Q: The target is the flagellar assembly factor FliW from Halothermothrix orenii.

Target sequence: MGGSREVNMKLNTELYGELEFNTEDIIIFKTGLLGLPKYKKYLLLSCWDKSLPFYTLYSTEENDFYFILIKADEFFTDYKIKLTSADKKALNYSEGDIVQVFNIVNFADDIEDITVNLKGPLVINLSGNIGKQVVLDSDKYDLKYPLFKKFSQALK

Starting binder: MKKIKKLFEKLLGMDNSKFKGKKKVKFTEEEKEIILKLAAPLYENSEDGNSESVIVLLKLIKQ

The two are predicted to dock like this:
Amino acid sequence: MGGSREVNMKLNTELYGELEFNTEDIIIFKTGLLGLPKYKKYLLLSCWDKSLPFYTLYSTEENDFYFILIKADEFFTDYKIKLTSADKKALNYSEGDIVQVFNIVNFADDIEDITVNLKGPLVINLSGNIGKQVVLDSDKYDLKYPLFKKFSQALK
Amino acid sequence: MKKIKKLFEKLLGMDNSKFKGKKKVKFTEEEKEIILKLAAPLYENSEDGNSESVIVLLKLIKQ
Repeated sequence: MGGSREVNMKLNTELYGELEFNTEDIIIFKTGLLGLPKYKKYLLLSCWDKSLPFYTLYSTEENDFYFILIKADEFFTDYKIKLTSADKKALNYSEGDIVQVFNIVNFADDIEDITVNLKGPLVINLSGNIGKQVVLDSDKYDLKYPLFKKFSQALK
Repeated sequence: MKKIKKLFEKLLGMDNSKFKGKKKVKFTEEEKEIILKLAAPLYENSEDGNSESVIVLLKLIKQ
């Protein structure tokens, strides 16, 4: 096994206060996110109650630069993705690795305009802390899928 | 600013280990309504509505 890689690093955040982490906590997006190739190093932070499917992907490279994520398969039963061989290679996937899928929430002032990026999920191999934003090759996955679409008339 | 984003940040930033003296986070009635709307798709996607996510969210609106 790998020897200790513990290096106590600190990040001051508005949302969480001071975060202490180690090099092995950093998730590497080798090519970054779409439109953001310069930002490659992130922390994945869970909600205080880990049963809740809300997360933050927090940059270690720019102060207070983060994304709020959900797991869309908790919200939409039919949301299931299949990784290509190229995706698995990019994630350094090995049998038995823990791979999870996360989706960026796009916020807006009105509840009915809040959307989830279903077409470009963030796939993270948690066993190796390698992530990739995957562009799904199907027309049924929306970039801006409503999180609350059922309640538009009730919200008047 | 985006109040619903602020609500998500409030949920994400809650850490009982950082609140000595056991301070409870309070939600406004508007925030509770949004939390209920957030629980709805989780309930619809769960068998029998017994998901742990839904239970936790509903406890927050009962305070």

A: Every structure and binding outcome here comes from computation, with nothing measured.

Q: How does a mutant with I4A, E9K and L38E compare with the starting binder, our reference?

A: It is predicted to bind much more weakly, and cannot be placed reliably on the target. In the reference, I4 rests against the target's I111 and I114, E9 hydrogen-bonds to its Y66, and L38 meets its F54 and F148. Burying glutamate beside aromatic rings is probably costly, though any of these mutations could contribute.

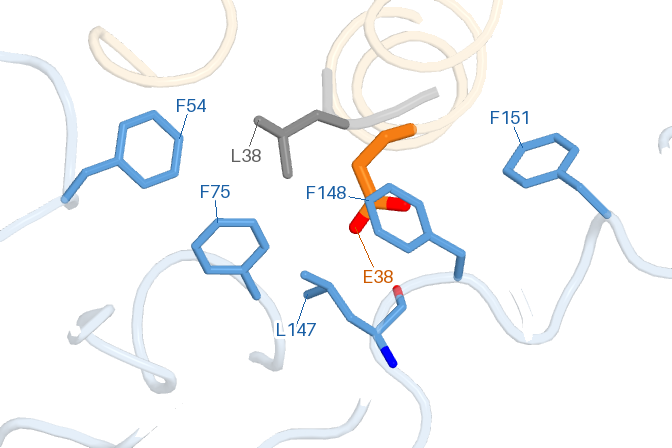
L38E overlaid on the reference pose near F54 and F148, with the old side chain gray, the new one orange and target residues blue. Only one of the repeated predictions is pictured each time, with dashes for its possible hydrogen bonds; the description keeps to bonds found in a majority of the models.

Q: What about I4E with L42A?

A: The pair is computed to be strongly unfavorable, leaving the binding mode uncertain. Glutamate brings charge to where I4 meets the target's isoleucines, while alanine may be too short to replace L42, in helix 3, against the target's E74 and F75.

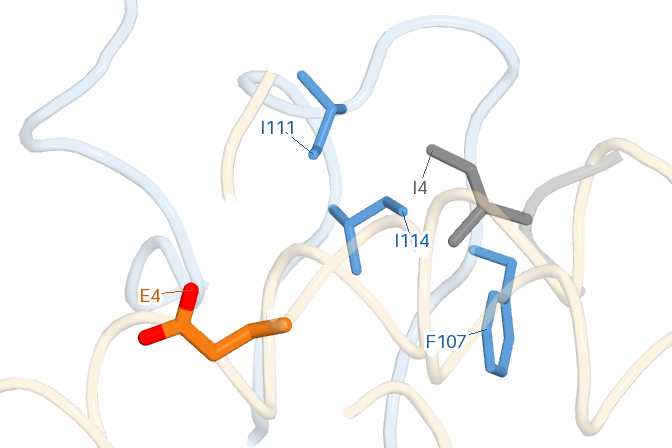
I4E overlaid on the reference pose near target F107, I111 and I114.

Q: And A40W with L57Y?

A: Much weaker binding is predicted, with no dependable pose. The binder's A40 has no lasting target contact, and L57, in helix 4, leans on the target's L52. The large rings may not fit, but the contacts don't establish that.

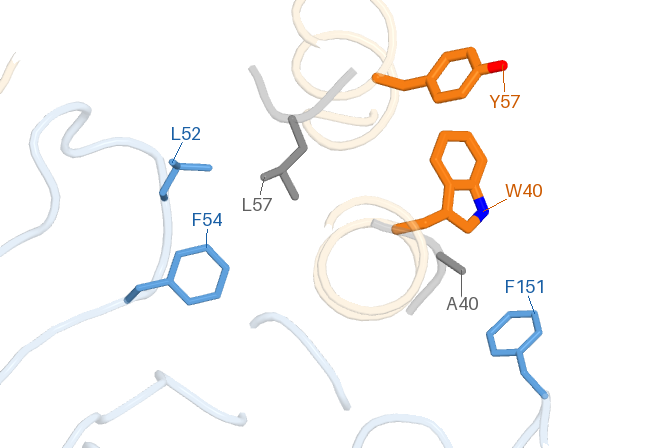
A40W and L57Y overlaid on the reference pose near target L52, F54 and F151.

Q: What happens with K37E, E52W and V56I?

A: This mutant is predicted to bind far more weakly, and its position is unresolved. Originally, K37 lies along the target's I111 and F148, E52 near its D49 and S51, and V56 against its W48, D49 and L52. Removing the like-charge pairing of E52 and D49 sounds helpful, but any benefit is hidden in the combination.

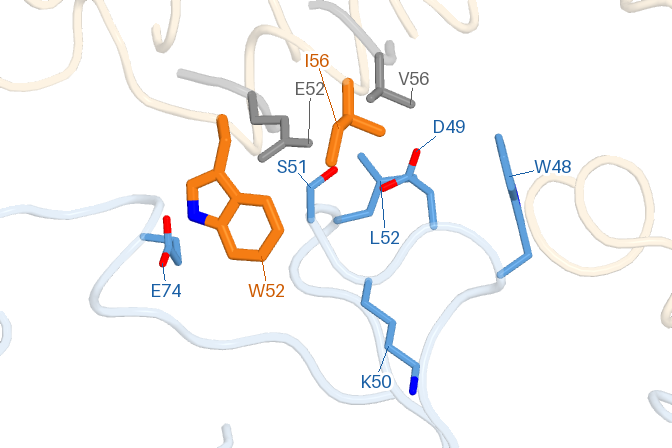
E52W and V56I overlaid on the reference pose near target W48, D49, S51 and L52.

Q: How do K5H, I34L and K37R fare?

A: They are computed to be unfavorable. In helix 1, H5 keeps the target's F107 but loses its I68. In helix 3, L34 only grazes the target's I111, while R37 adds its F151. The lost nonpolar contact may outweigh that addition.

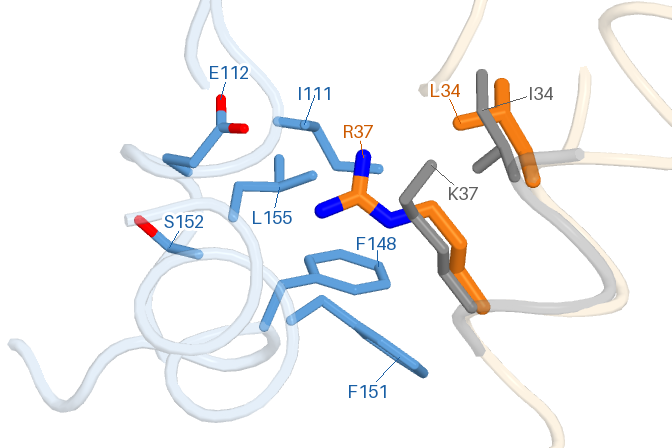
K37R and I34L near target I111, F148 and F151.

Q: What do E9K and L12N do?

A: Predicted binding is much weaker, and no trustworthy complex emerges. The reference's L12 nestles among the target's C47, F54, Y55 and I68, a likely poor home for polar asparagine. E9K also removes the carboxylate that bonds to the target's Y66.

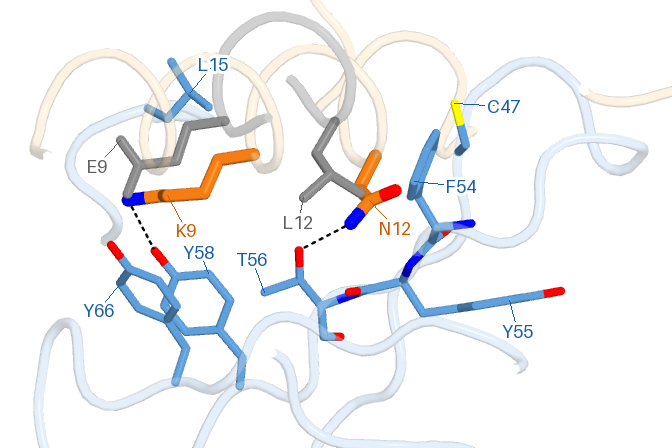
L12N and E9K near target L15, C47, F54, Y55 and Y66.

Q: And K2S with N16E?

A: This mutant is predicted to bind more tightly and becomes the reference. Near the binder's N-terminus, K2 only brushed the target's F107 and D109, whereas S2 hydrogen-bonds to the backbone of its A108. In helix 2, E16 reaches the target's W48, where asparagine had no stable contact. Either gain could offset K37 leaving the target's I111.

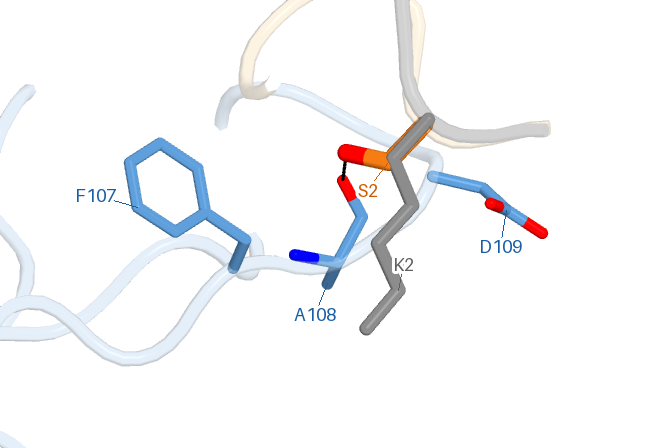
K2S near target F107, A108 and D109.

Q: What about M1F and E16Q?

A: The pair is computed to be unfavorable. F1 hardly reaches the target's D109, which methionine lay against, and Q16 loses the target's W48. Since glutamine is about glutamate's size, charge may matter here, though the effect isn't isolated.

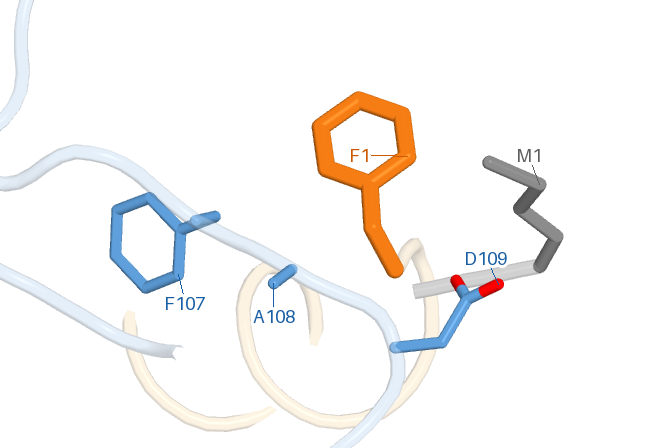
M1F near target F107, A108 and D109, with the old binder overlaid on the new pose.

Q: How about K5R with F8M?

A: The mutant is predicted to bind more weakly. R5 loses the target's I68, as histidine did. M8, in helix 1, keeps phenylalanine's partners, the target's F54, I68 and F107, but a flexible chain may fill that space less well than a ring.

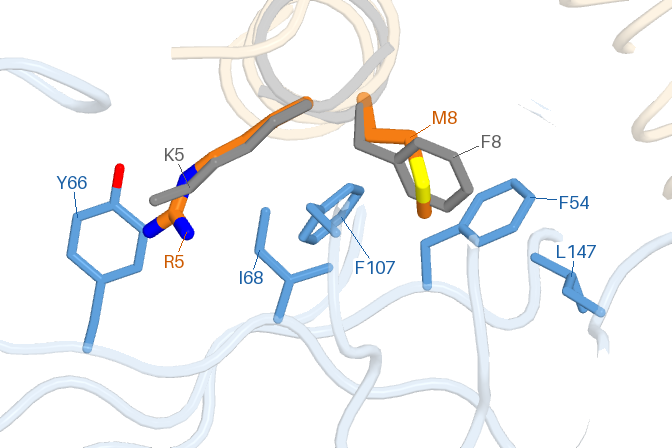
F8M and K5R near target F54, I68 and F107.

Q: What follows from A40S and L42N?

A: They are computed to be highly unfavorable, with the binder's placement in doubt. In this reference, A40 touches the target's F151, and L42 its P53, E74 and F75. Both replacements put polar groups against a largely nonpolar surface, a plausible cost.

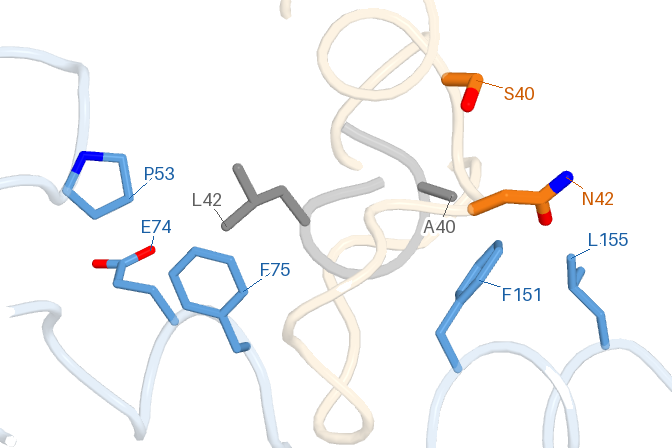
L42N and A40S overlaid on the reference pose near target P53, E74, F75 and F151.

Q: And E9F with I34M?

A: Weaker binding is predicted. F9 lies against the target's L15, Y66 and I68 but cannot keep the hydrogen bond to Y66. The binder's K5 loses I68, and M34 scarcely meets the target's I111. New contacts elsewhere, including with the target's W48, apparently don't compensate.

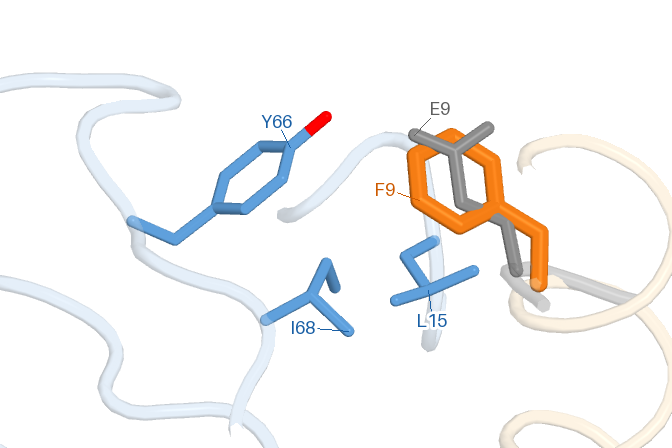
E9F near target L15, Y66 and I68.

Q: What do P41I and V56I do?

A: Together they are computed to be favorable, giving a new reference. I41 adds the target's F148 to proline's partners, F75 and F151, and may also steady helix 3 by restoring a backbone NH. Nearby, the binder's L38 leaves the target's F54 and N45 rearranges its hydrogen bonds. I56 keeps valine's partners, so V56I is at least tolerable here, although it appeared in an unfavorable mutant earlier.

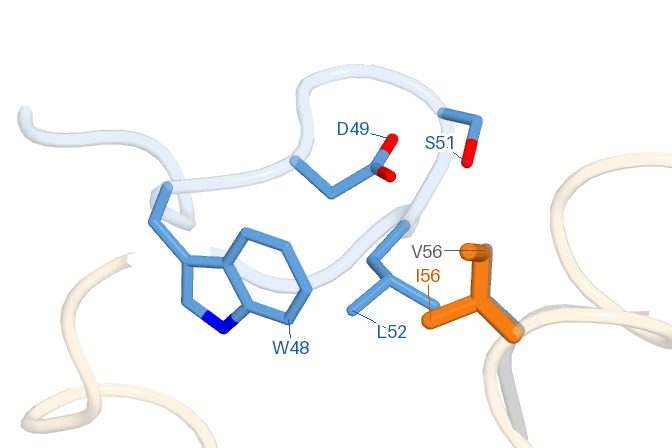
V56I near target W48, D49, S51 and L52.

Q: What about I4V, K37V and L57T?

A: This mutant is predicted to bind much more weakly, without a settled pose. In the reference, I4 contacts the target's F107, I111 and I114, K37 its F148 and F151, and L57 its L52. Each replacement is smaller and may fall short of those partners.

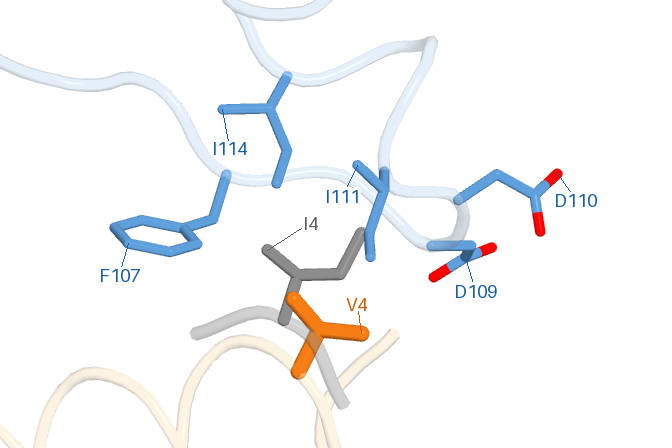
I4V near target F107, I111 and I114.

Q: And F8W with K37G?

A: The computed effect is strongly unfavorable. W8 keeps the old contacts and extends to the target's I70 and L147, but G37 all but abandons its F148 and F151, and the binder's I34 also loses F148. Glycine may loosen helix 3, so tryptophan's own effect is unclear.

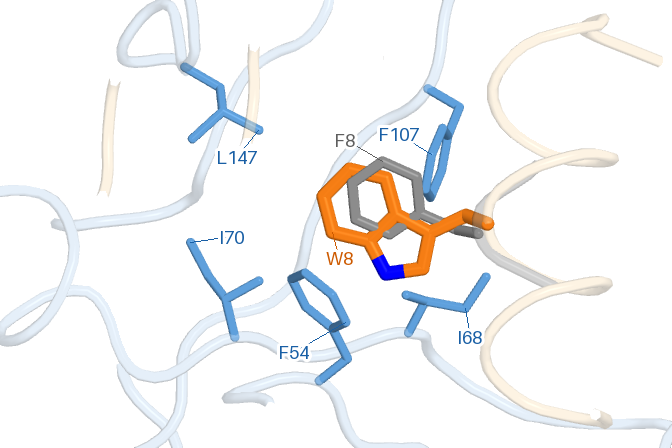
F8W near target F54, I68, I70, F107 and L147.

Q: How do M1F and F8Q compare?

A: They are predicted to bind far more weakly, with no reliable arrangement on the target. The binder's M1 has no persistent contact in this reference, so suspicion falls on Q8, which would bring a polar amide among the target's F54, I68 and F107.

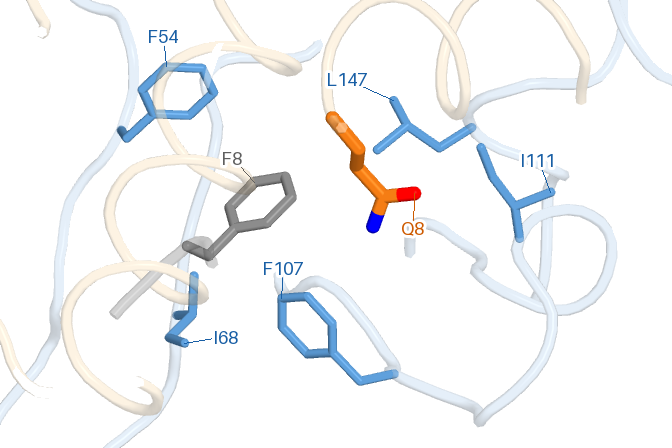
F8Q overlaid on the reference pose near target F54, I68 and F107.

Q: What about F8L with E44L?

A: This pair is computed to be unfavorable. L8 retains phenylalanine's partners with less bulk, and the binder's I4 shifts from the target's I111 to its F148. In helix 3, L44 cannot form glutamate's salt bridge with the target's K150. Either mutation could explain the decline.

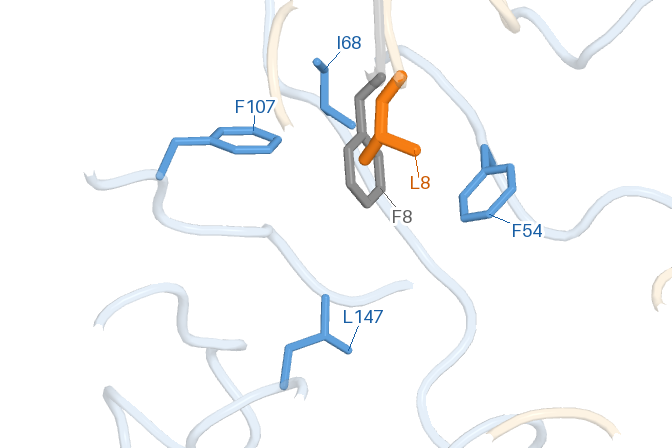
F8L near target F54, I68, F107 and L147.

Q: And K5E with M14I?

A: Binding is predicted to be much weaker, and the pose becomes uncertain. The reference's K5 lies along the target's I68 and F107, while M14, in a loop, meets its W48. Shorter glutamate and branched isoleucine may both struggle to reproduce that reach.

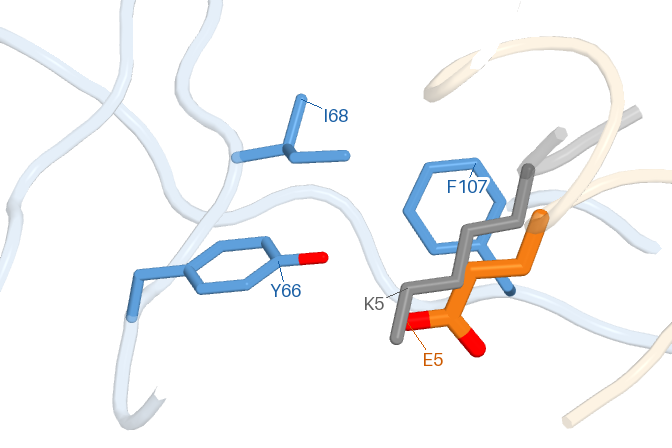
K5E near target Y66, I68 and F107.

Q: What happens with L11I, G13V and E44D?

A: The mutant is predicted to bind more tightly and takes over as the reference. In helix 1, V13 settles against the target's L15 and Y16, which glycine only skimmed. I11, like leucine, makes just glancing contact, and D44 preserves the salt bridge to the target's K150. Valine's added surface is a plausible cause, though not an isolated one.

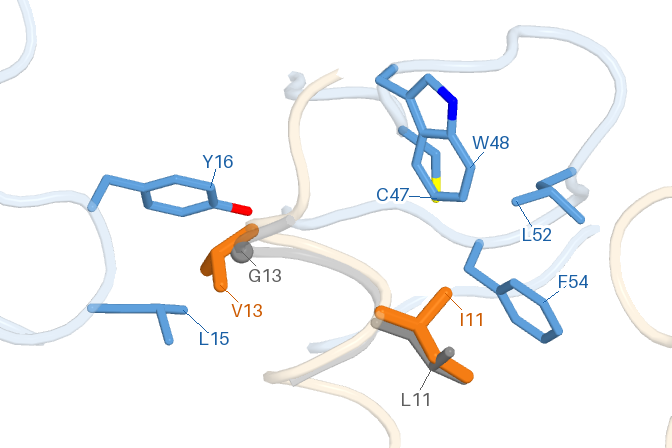
G13V and L11I near target L15, Y16, C47 and W48.

Q: And S17E with K18E?

A: They are computed to be favorable and are carried forward. Neither helix 2 position holds a steady target contact before or after, so the effect seems indirect. The binder's F19 gains the target's D49 and L52, and E9 gains its I68, while M14 and I56 lose its W48. Helix 2 may have shifted, but the cause is uncertain.

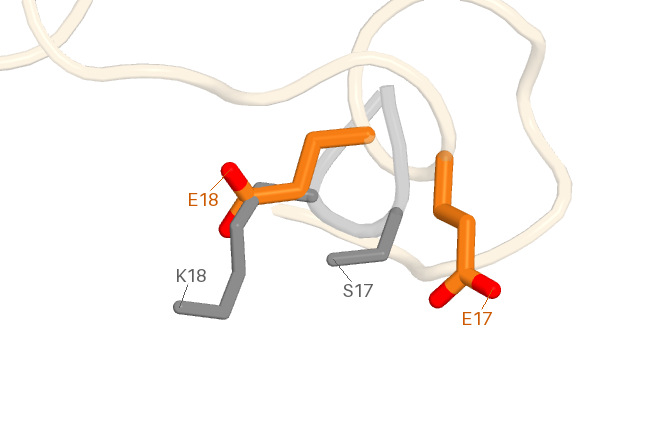
S17E and K18E, with no target residue close enough to be drawn.

Q: Which design is best overall?

A: That last mutant, which carries K2S, L11I, G13V, N16E, S17E, K18E, P41I, E44D and V56I. It is predicted to bind much more tightly than the starting binder, with a confidently modelled interface.

Final binder: MSKIKKLFEKILVMDEEEFKGKKKVKFTEEEKEIILKLAAILYDNSEDGNSESVIILLKLIKQ

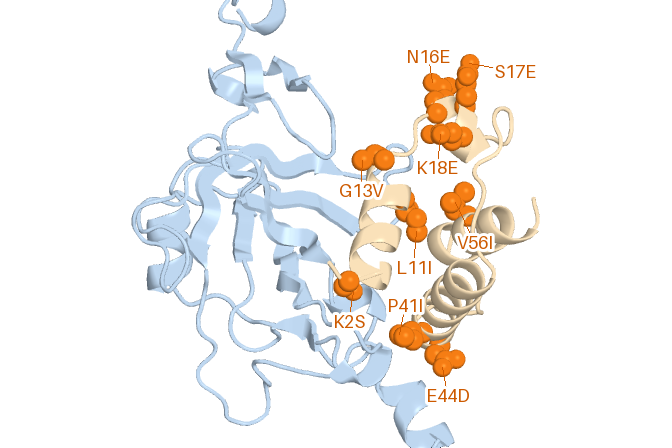
The final complex, with the target pale blue, the binder pale orange and side chains that differ from the start as orange spheres.

Q: What does this target want from a binder?

A: The predictions favor broad nonpolar contact. In helix 1, the binder's I4, F8 and L12 cover the target's F54, I68, F107, I111 and I114, with V13 against its L15 and Y16. In helix 3, the binder's L38, I41 and L42 cover the target's F75, F148 and F151. The binder's F19, I56 and L57 gather around the target's L52, and E16 rests on its W48. Lysine suits binder positions 5 and 37, apparently through its long hydrocarbon stem.

Polar groups are favored where they have partners: the binder's S2 with the backbone of the target's A108, E9 with its Y66, N45 with its T77, and an acid at position 44 with its K150.

The predictions argue against shrinking the nonpolar anchors or making them polar, shortening those lysines, and giving up the Y66 or K150 interactions. Because every mutant combines mutations, these preferences for individual positions remain inferences.